The target was subunit VIb of cytochrome c oxidase from Agaricomycotina.

Target sequence: MFGFGSSSSSAIEPGKAPSREQRQKCWAARDAFFACLDSHSVLQPPEAGKGAGTPCEAAQKEYETACGKSWIDYFNKRRVLEFRQAATLAEAARQREEAAKR

Starting minibinder sequence: SEKEDKEMFEILDKYNLSGDFGIKLNLRFLVLASENIMEPEEFFKRFEKLAKYIHETGLLEKLKKMSEEELKKEVRKLYKEFFEQ

Folding the sequences together gives this model.
Amino acid sequence: MFGFGSSSSSAIEPGKAPSREQRQKCWAARDAFFACLDSHSVLQPPEAGKGAGTPCEAAQKEYETACGKSWIDYFNKRRVLEFRQAATLAEAARQREEAAKR
Amino acid sequence: SEKEDKEMFEILDKYNLSGDFGIKLNLRFLVLASENIMEPEEFFKRFEKLAKYIHETGLLEKLKKMSEEELKKEVRKLYKEFFEQ
């Protein structure tokens, strides 16, 4: 078999691209954490390492363990940006609907 | 969404931008695109063209060596070139 090697599934080197398995674990932990935040109506994720005493502390710890810091920063920011964009689009749709009632 | 994650990562991986710097670079453009209310599909299309350009010209190594101030200016220049045309 050609030397397209299986890497160890758990290791993440700082600054390196994560493996497919590492990405899948990271995305799953992120989804669980964000679903927990959604269930508590929390938009802004707590700062990394500062989730103690919050409703989603356990899920946050798993997320921060599974994902590299750059990915955590990326997904947390993206979550807030997506919410704000959806709010803007909803306002634009409301204005279109009002205009269409003429 | 998982579909958007897969599409974004496929672009990053295809052009060797899935490492730490590449993810931070993608976020810089996402912030600008979100400020301009760009739809995700349009963002992916335009970011792929930019990623291809960076890959083909070897620009990534130059970007990595820039100071934060230089990088901020270069990102805005590239945004105008690839996202506003």

All structures and effects on binding were predicted computationally, not measured.

The first step combined Asp5Leu and Ile23Phe in the binder. Loop residue Asp5 had rested against the target's Trp27 and formed salt bridges with Arg30 and Arg78, while Ile23, in helix 2, had packed against the target's Trp71 and Tyr74. Once both replacements were introduced, the design became a weaker binder in the prediction, and they were dropped. The variant could not be placed reliably on the target. Lost charge pairing or crowding by the phenyl ring may have been responsible.

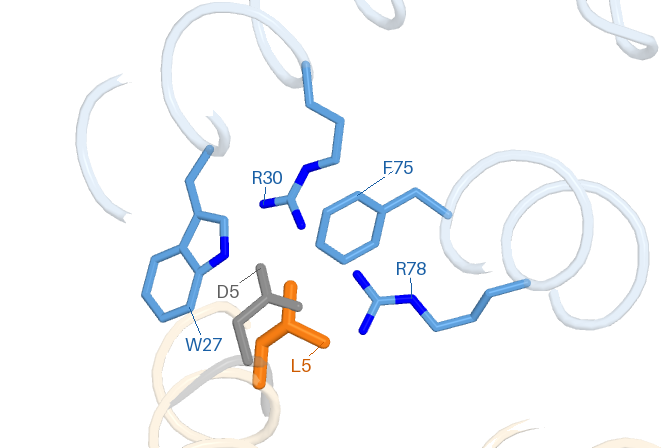
Asp5Leu laid onto the parent's pose, with the old side chain in gray, the new one in orange and target residues Trp27, Arg30, Phe75 and Arg78 in blue. Only one of the repeated predictions is pictured each time, with dashes for its possible hydrogen bonds; the description keeps to bonds found in a majority of the models.

The next step paired Met8Tyr with Met38Leu. In helix 1, Met8 had lain against the target's Trp71 and Tyr74, and loop residue Met38 had made a backbone hydrogen bond to the target's Gln85. With the pair in place, predicted binding stayed about level, and the parent was retained. Tyr8 only grazed Tyr74, while Leu38 kept the backbone bond. New contacts from binder Phe9 to target Tyr74 and Phe75, and from binder Glu10 to target Arg20, may have offset the lost packing.

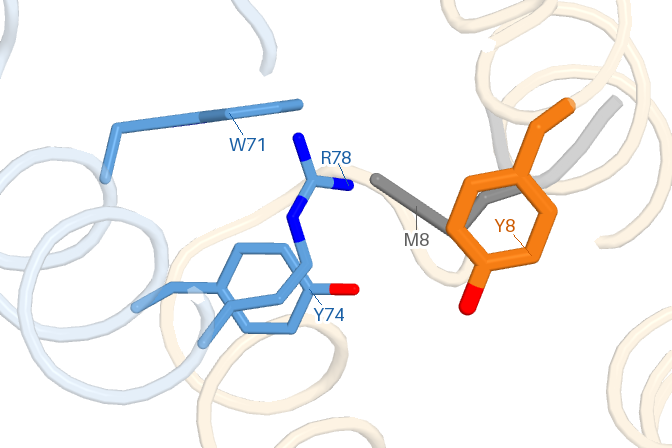
Met8Tyr beside target residues Trp71, Tyr74 and Arg78.

Met8Pro and Phe9Ile were then made together in helix 1, where Met8 had touched the target's Trp71 and Tyr74, and Phe9 its Arg23, Trp27 and Trp71. Introduced into this binder, they were an improvement for predicted binding, and the variant became the parent. Pro8 only brushed target Arg78, but Ile9 nestled among the target's Trp27, Trp71, Tyr74 and Phe75. Binder Glu7 took over from Asp5 at target Trp27 and Arg30, and also paired with Arg78. Proline restricts the backbone and may have repositioned this segment, although neither replacement was tested alone.

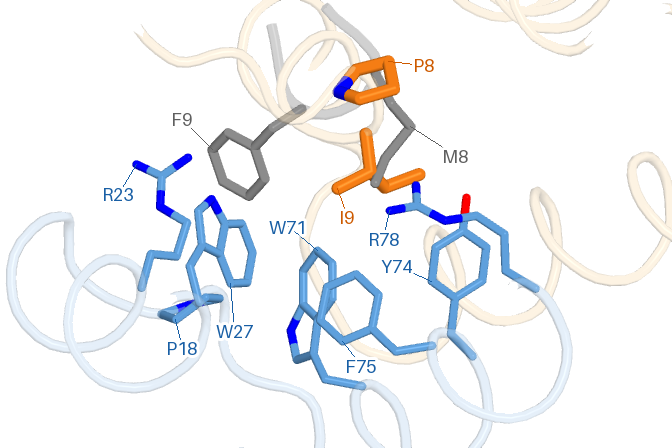
Met8Pro and Phe9Ile with target residues including Trp27, Trp71, Tyr74, Phe75 and Arg78.

Ile37Leu changed a loop residue that, in the new parent, had only skimmed the target's Gln85 and Thr88. With this replacement, the modelled complex seemed more tightly bound, and it was carried forward. Leu37 packed against target Thr88 and Leu89 and made a backbone hydrogen bond to Gln85. Leucine branches farther from the backbone than isoleucine, which perhaps let the loop settle against the target helix.

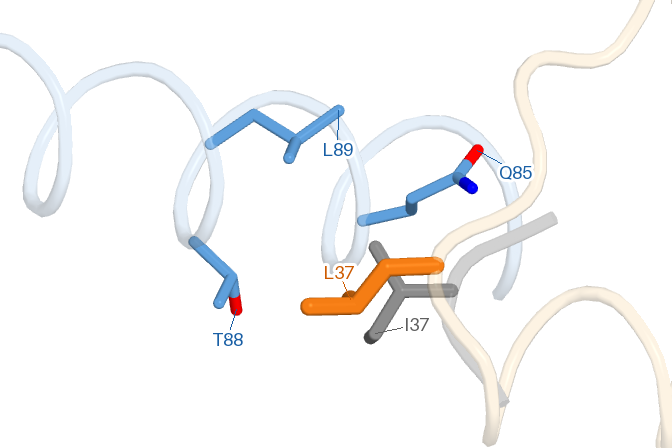
Ile37Leu near target residues Gln85, Thr88 and Leu89.

Ser34Asn followed in helix 2, where the serine had sat against the target's Leu81. Once it was introduced, the design was predicted to be a tighter binder and became the parent. Asn34 kept that packing and added a hydrogen bond to the backbone of Leu81, probably because its amide reached farther than the serine hydroxyl.

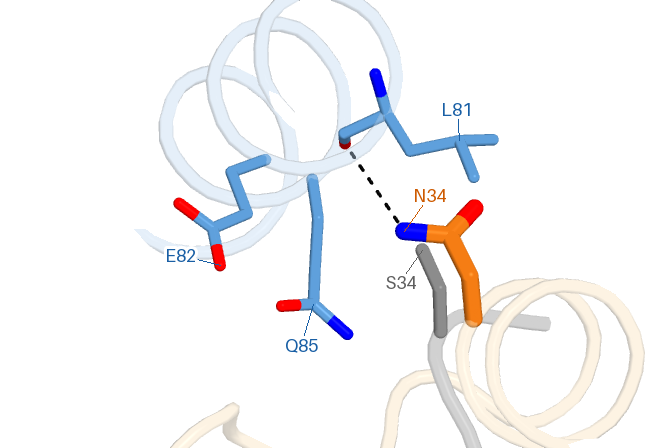
Ser34Asn with target residues Leu81, Glu82 and Gln85.

Two loop replacements, Leu17Met and Glu39Met, came next. Leu17 had made no lasting contact with the target, and Glu39 had lightly touched its Gln85 and Leu89. With both in place, computed binding rose, and both were kept. Met17 also lacked a stable contact, whereas Met39 packed against Leu89. A nonpolar side chain plausibly suited that leucine better than a carboxylate, but the step did not separate the two effects.

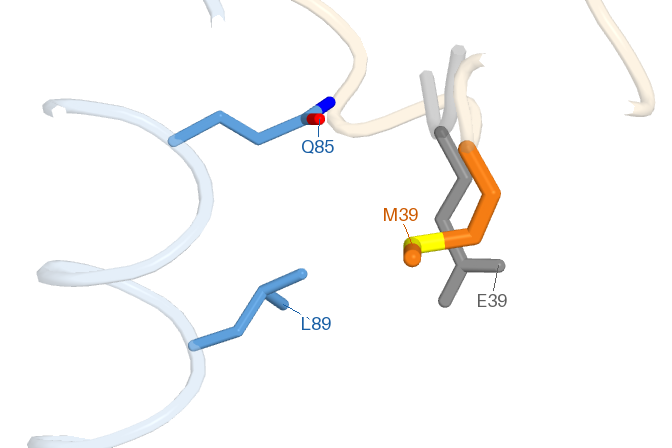
Glu39Met beside target residues Gln85 and Leu89.

Another step joined Asp20Ser with Met38His. Asp20, in helix 2, had touched and hydrogen-bonded to the target's Ser70, and Met38 had held its backbone bond to target Gln85. Together they were a large setback for predicted binding and were discarded. No dependable binding arrangement emerged. Serine may have been too short to keep the Ser70 bond, or histidine may have suited the loop poorly.

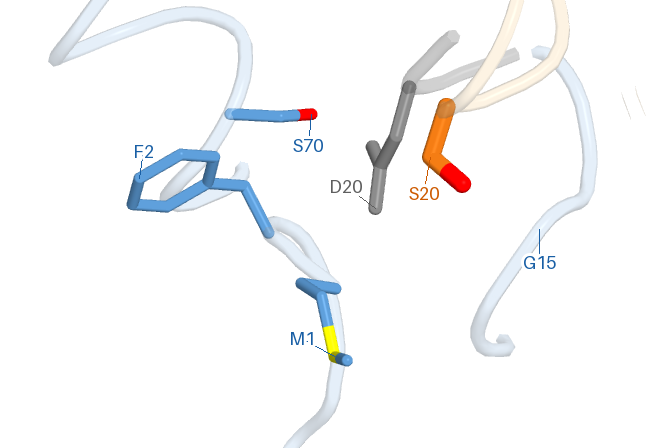
Asp20Ser with target residues Met1, Phe2, Gly15 and Ser70.

Leu30Ala and Leu37Gly shortened two binder side chains. Leu30, in helix 2, had leaned on the target's Arg78 and Leu81, while Leu37 by now only grazed its Gln85, Thr88 and Leu89. With these replacements, the modelled complex seemed far more loosely bound, so the parent stood. The binder's position was too uncertain to assign contacts. Lost hydrophobic packing and a floppier loop were both plausible causes.

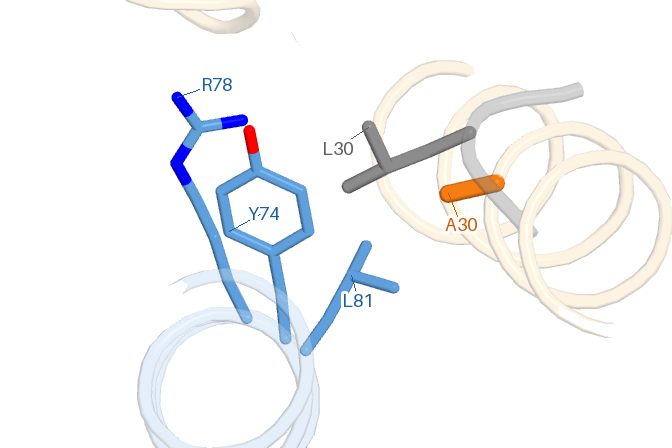
Leu30Ala near target residues Tyr74, Arg78 and Leu81.

Gly19Glu altered a loop position that had no persistent contact with the target. Once it was introduced, the design became a much weaker binder in the prediction and was set aside. Glu19 just reached target Gly15, and binder Leu37 gained packing against target Thr88. These contacts did not explain the loss, though the loop may have needed a backbone shape that glycine adopts more easily.

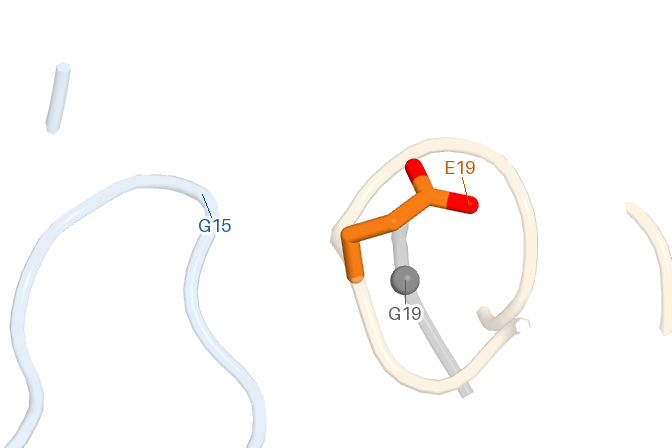
Gly19Glu beside target residue Gly15.

Val31Ile enlarged a helix 2 residue that had made only glancing contact with the target's Leu81. With it in place, expected binding stayed roughly level, and the parent was kept. Ile31 touched Leu81 just as lightly, so the extra carbon apparently found little to pack against.

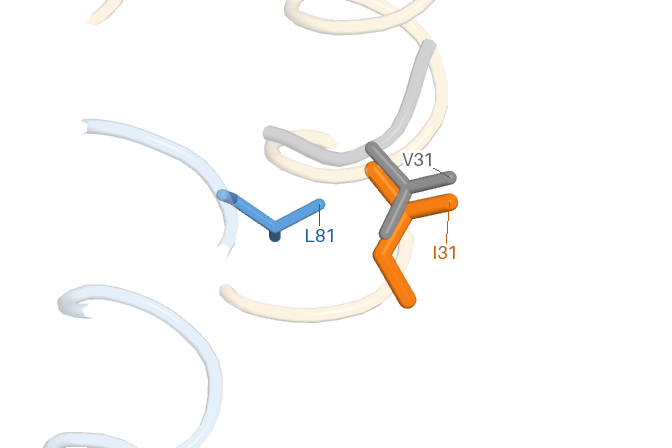
Val31Ile beside target residue Leu81.

Met38Tyr returned to the loop residue whose backbone had bonded to the target's Gln85. Introduced alone, it was a large setback for modelled binding and was not kept. The bond survived and binder Leu37 gained packing against target Thr88, so the contacts offered no explanation. Since leucine had been tolerated here in a paired step, a bulky ring may have been the difficulty.

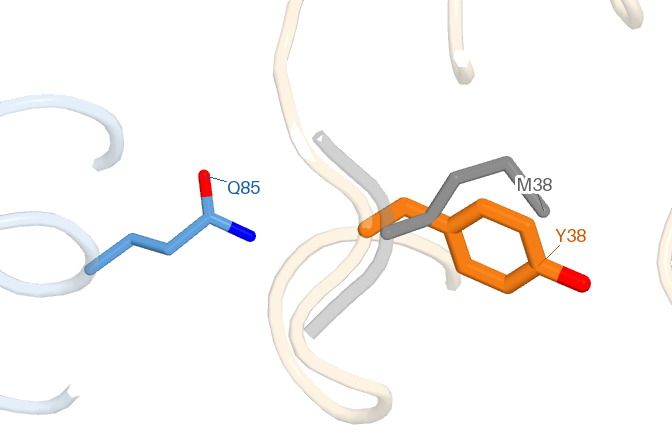
Met38Tyr with target residue Gln85.

Glu7Gln was next combined with Ile23Gln. Loop residue Glu7 had lain against the target's Trp27 and formed salt bridges with its Arg30 and Arg78, while Ile23 had packed against its Ser70, Trp71 and Tyr74. With the two glutamines, the predicted complex seemed far more loosely bound, and the parent remained. The variant had no trustworthy placement. Removing the charge beside two arginines and setting a polar amide against aromatic rings could each have contributed.

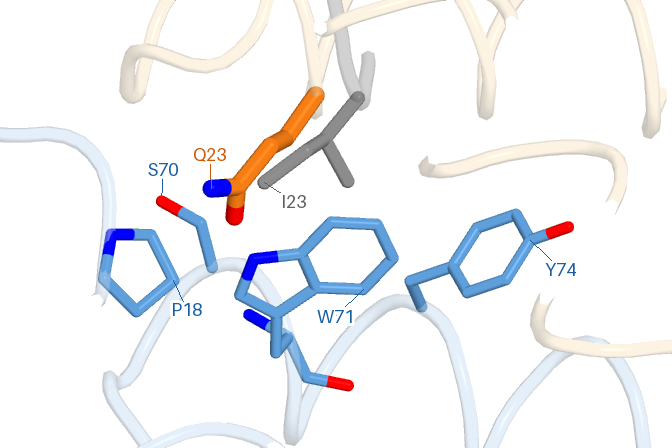
Ile23Gln among target residues Pro18, Ser70, Trp71 and Tyr74.

Lys6Glu reversed the charge of a loop residue that had no stable target contact in the parent. Once it was introduced, the design was predicted to bind neither appreciably more tightly nor more weakly, and lysine was retained. Glu6 likewise found no lasting partner, which probably explained why its charge mattered little.

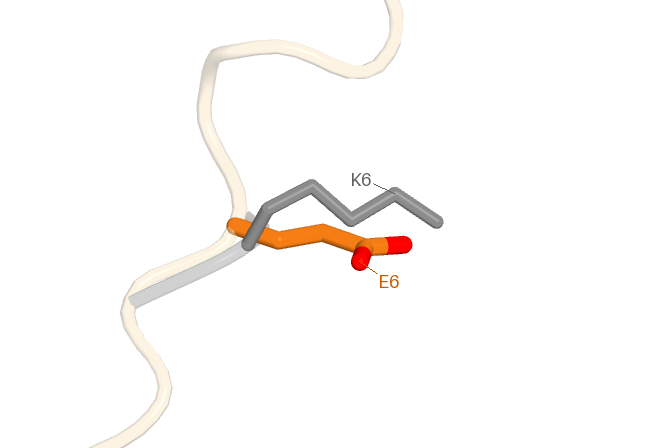
Lys6Glu, with no target residue close enough to be drawn.

Asp13Ala removed a helix 1 carboxylate that had formed a salt bridge with the target's Arg23. With alanine in place, predicted binding fell sharply, and the replacement was dropped. Ala13 scarcely reached Arg23, which paired with binder Glu10 instead. That substitute bridge apparently could not make up for the original.

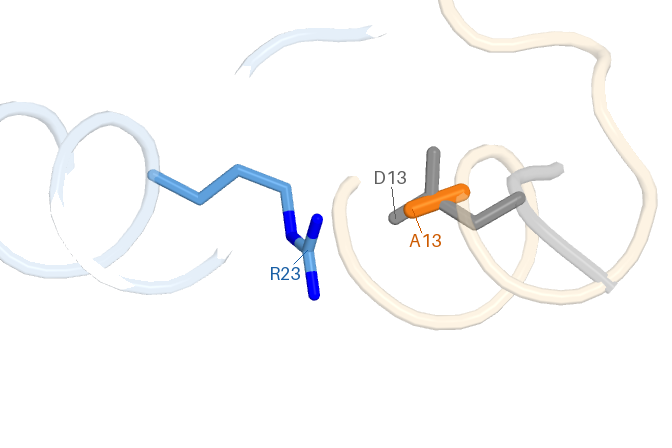
Asp13Ala beside target residue Arg23.

Glu7Gln was tried again, now with Asn34Met. Glu7 had engaged the target's Trp27, Arg30 and Arg78, and Asn34 had packed against target Leu81 and bonded to its backbone. Introduced into this binder, the pair was a major setback for computed binding and was discarded. Gln7 held no lasting contact, and Met34 lay against target Leu81, Glu82 and Gln85 without the hydrogen bond. Binder Glu10 and Leu30 also lost their packing against Trp27 and Leu81, respectively. The missing polar interactions probably mattered, though neither replacement could be singled out.

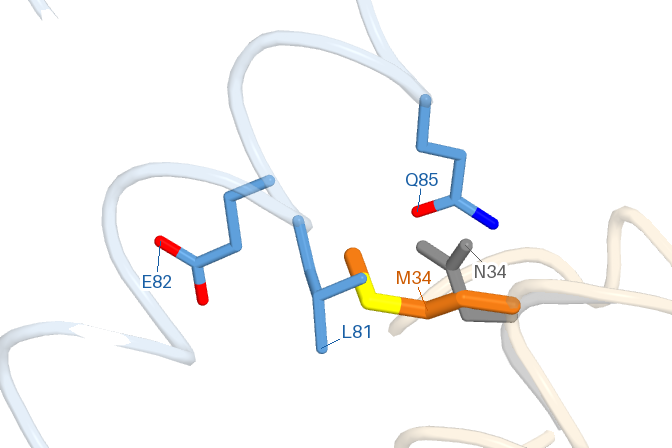
Asn34Met with target residues Leu81, Glu82 and Gln85.

Leu37Glu put a charge where the leucine had brushed the target's Gln85, Thr88 and Leu89. With it, the modelled complex seemed much more loosely bound, and the parent was unchanged. Glu37 still skimmed Gln85 and Thr88 but no longer Leu89. So small a change in contacts hardly explained the loss, although a carboxylate may have been unfavorable beside this partly nonpolar surface.

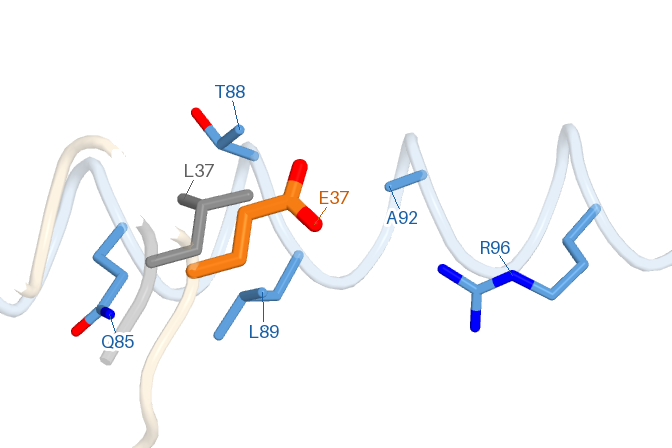
Leu37Glu near target residues Gln85, Thr88, Leu89, Ala92 and Arg96.

The best design overall carried Met8Pro, Phe9Ile, Leu17Met, Ser34Asn, Ile37Leu and Glu39Met. It was predicted to bind far better than the starting design, and its interface was modelled with confidence.

Final sequence: SEKEDKEPIEILDKYNMSGDFGIKLNLRFLVLANENLMMPEEFFKRFEKLAKYIHETGLLEKLKKMSEEELKKEVRKLYKEFFEQ

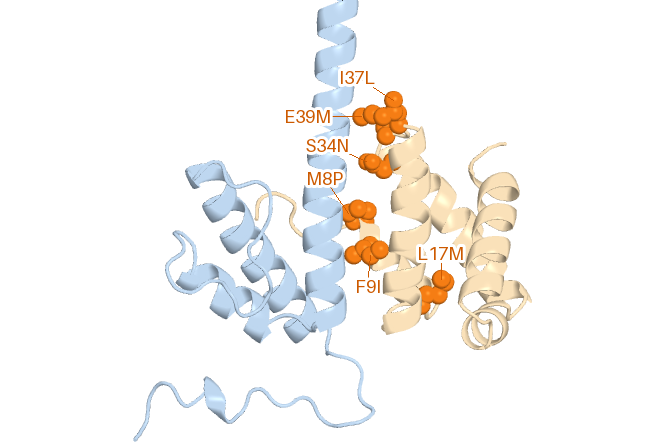
The whole final complex, with the target in pale blue, the binder in pale orange and the side chains that differ from the start as orange spheres.

The predictions favored a binder that covered the target's aromatic residues with aliphatic side chains and met its arginines with acids. Binder Ile9 and Ile23 shared the target's Trp71 and Tyr74, and binder Leu27 and Leu30 extended that packing toward target Lys77, Arg78 and Leu81. Binder Glu7 paired with target Arg30 and Arg78, and binder Asp13 with target Arg23, the latter supported by a single replacement. Hydrogen bonds ran from binder Asp20, Asn26 and Asn34 to the target's Ser70, Tyr74 and Leu81 backbone, respectively. Near target Gln85 and Leu89, the preferred binder loop was nonpolar, with leucine at 37 and methionines at 38 and 39.

The predictions argued most directly against alanine at binder position 13, glutamate at 19 or 37, and tyrosine at 38. Paired steps suggested, less certainly, that it was also best to avoid neutralizing the binder's Glu7, shortening Asp20 or Leu30, and making Ile23 aromatic or polar.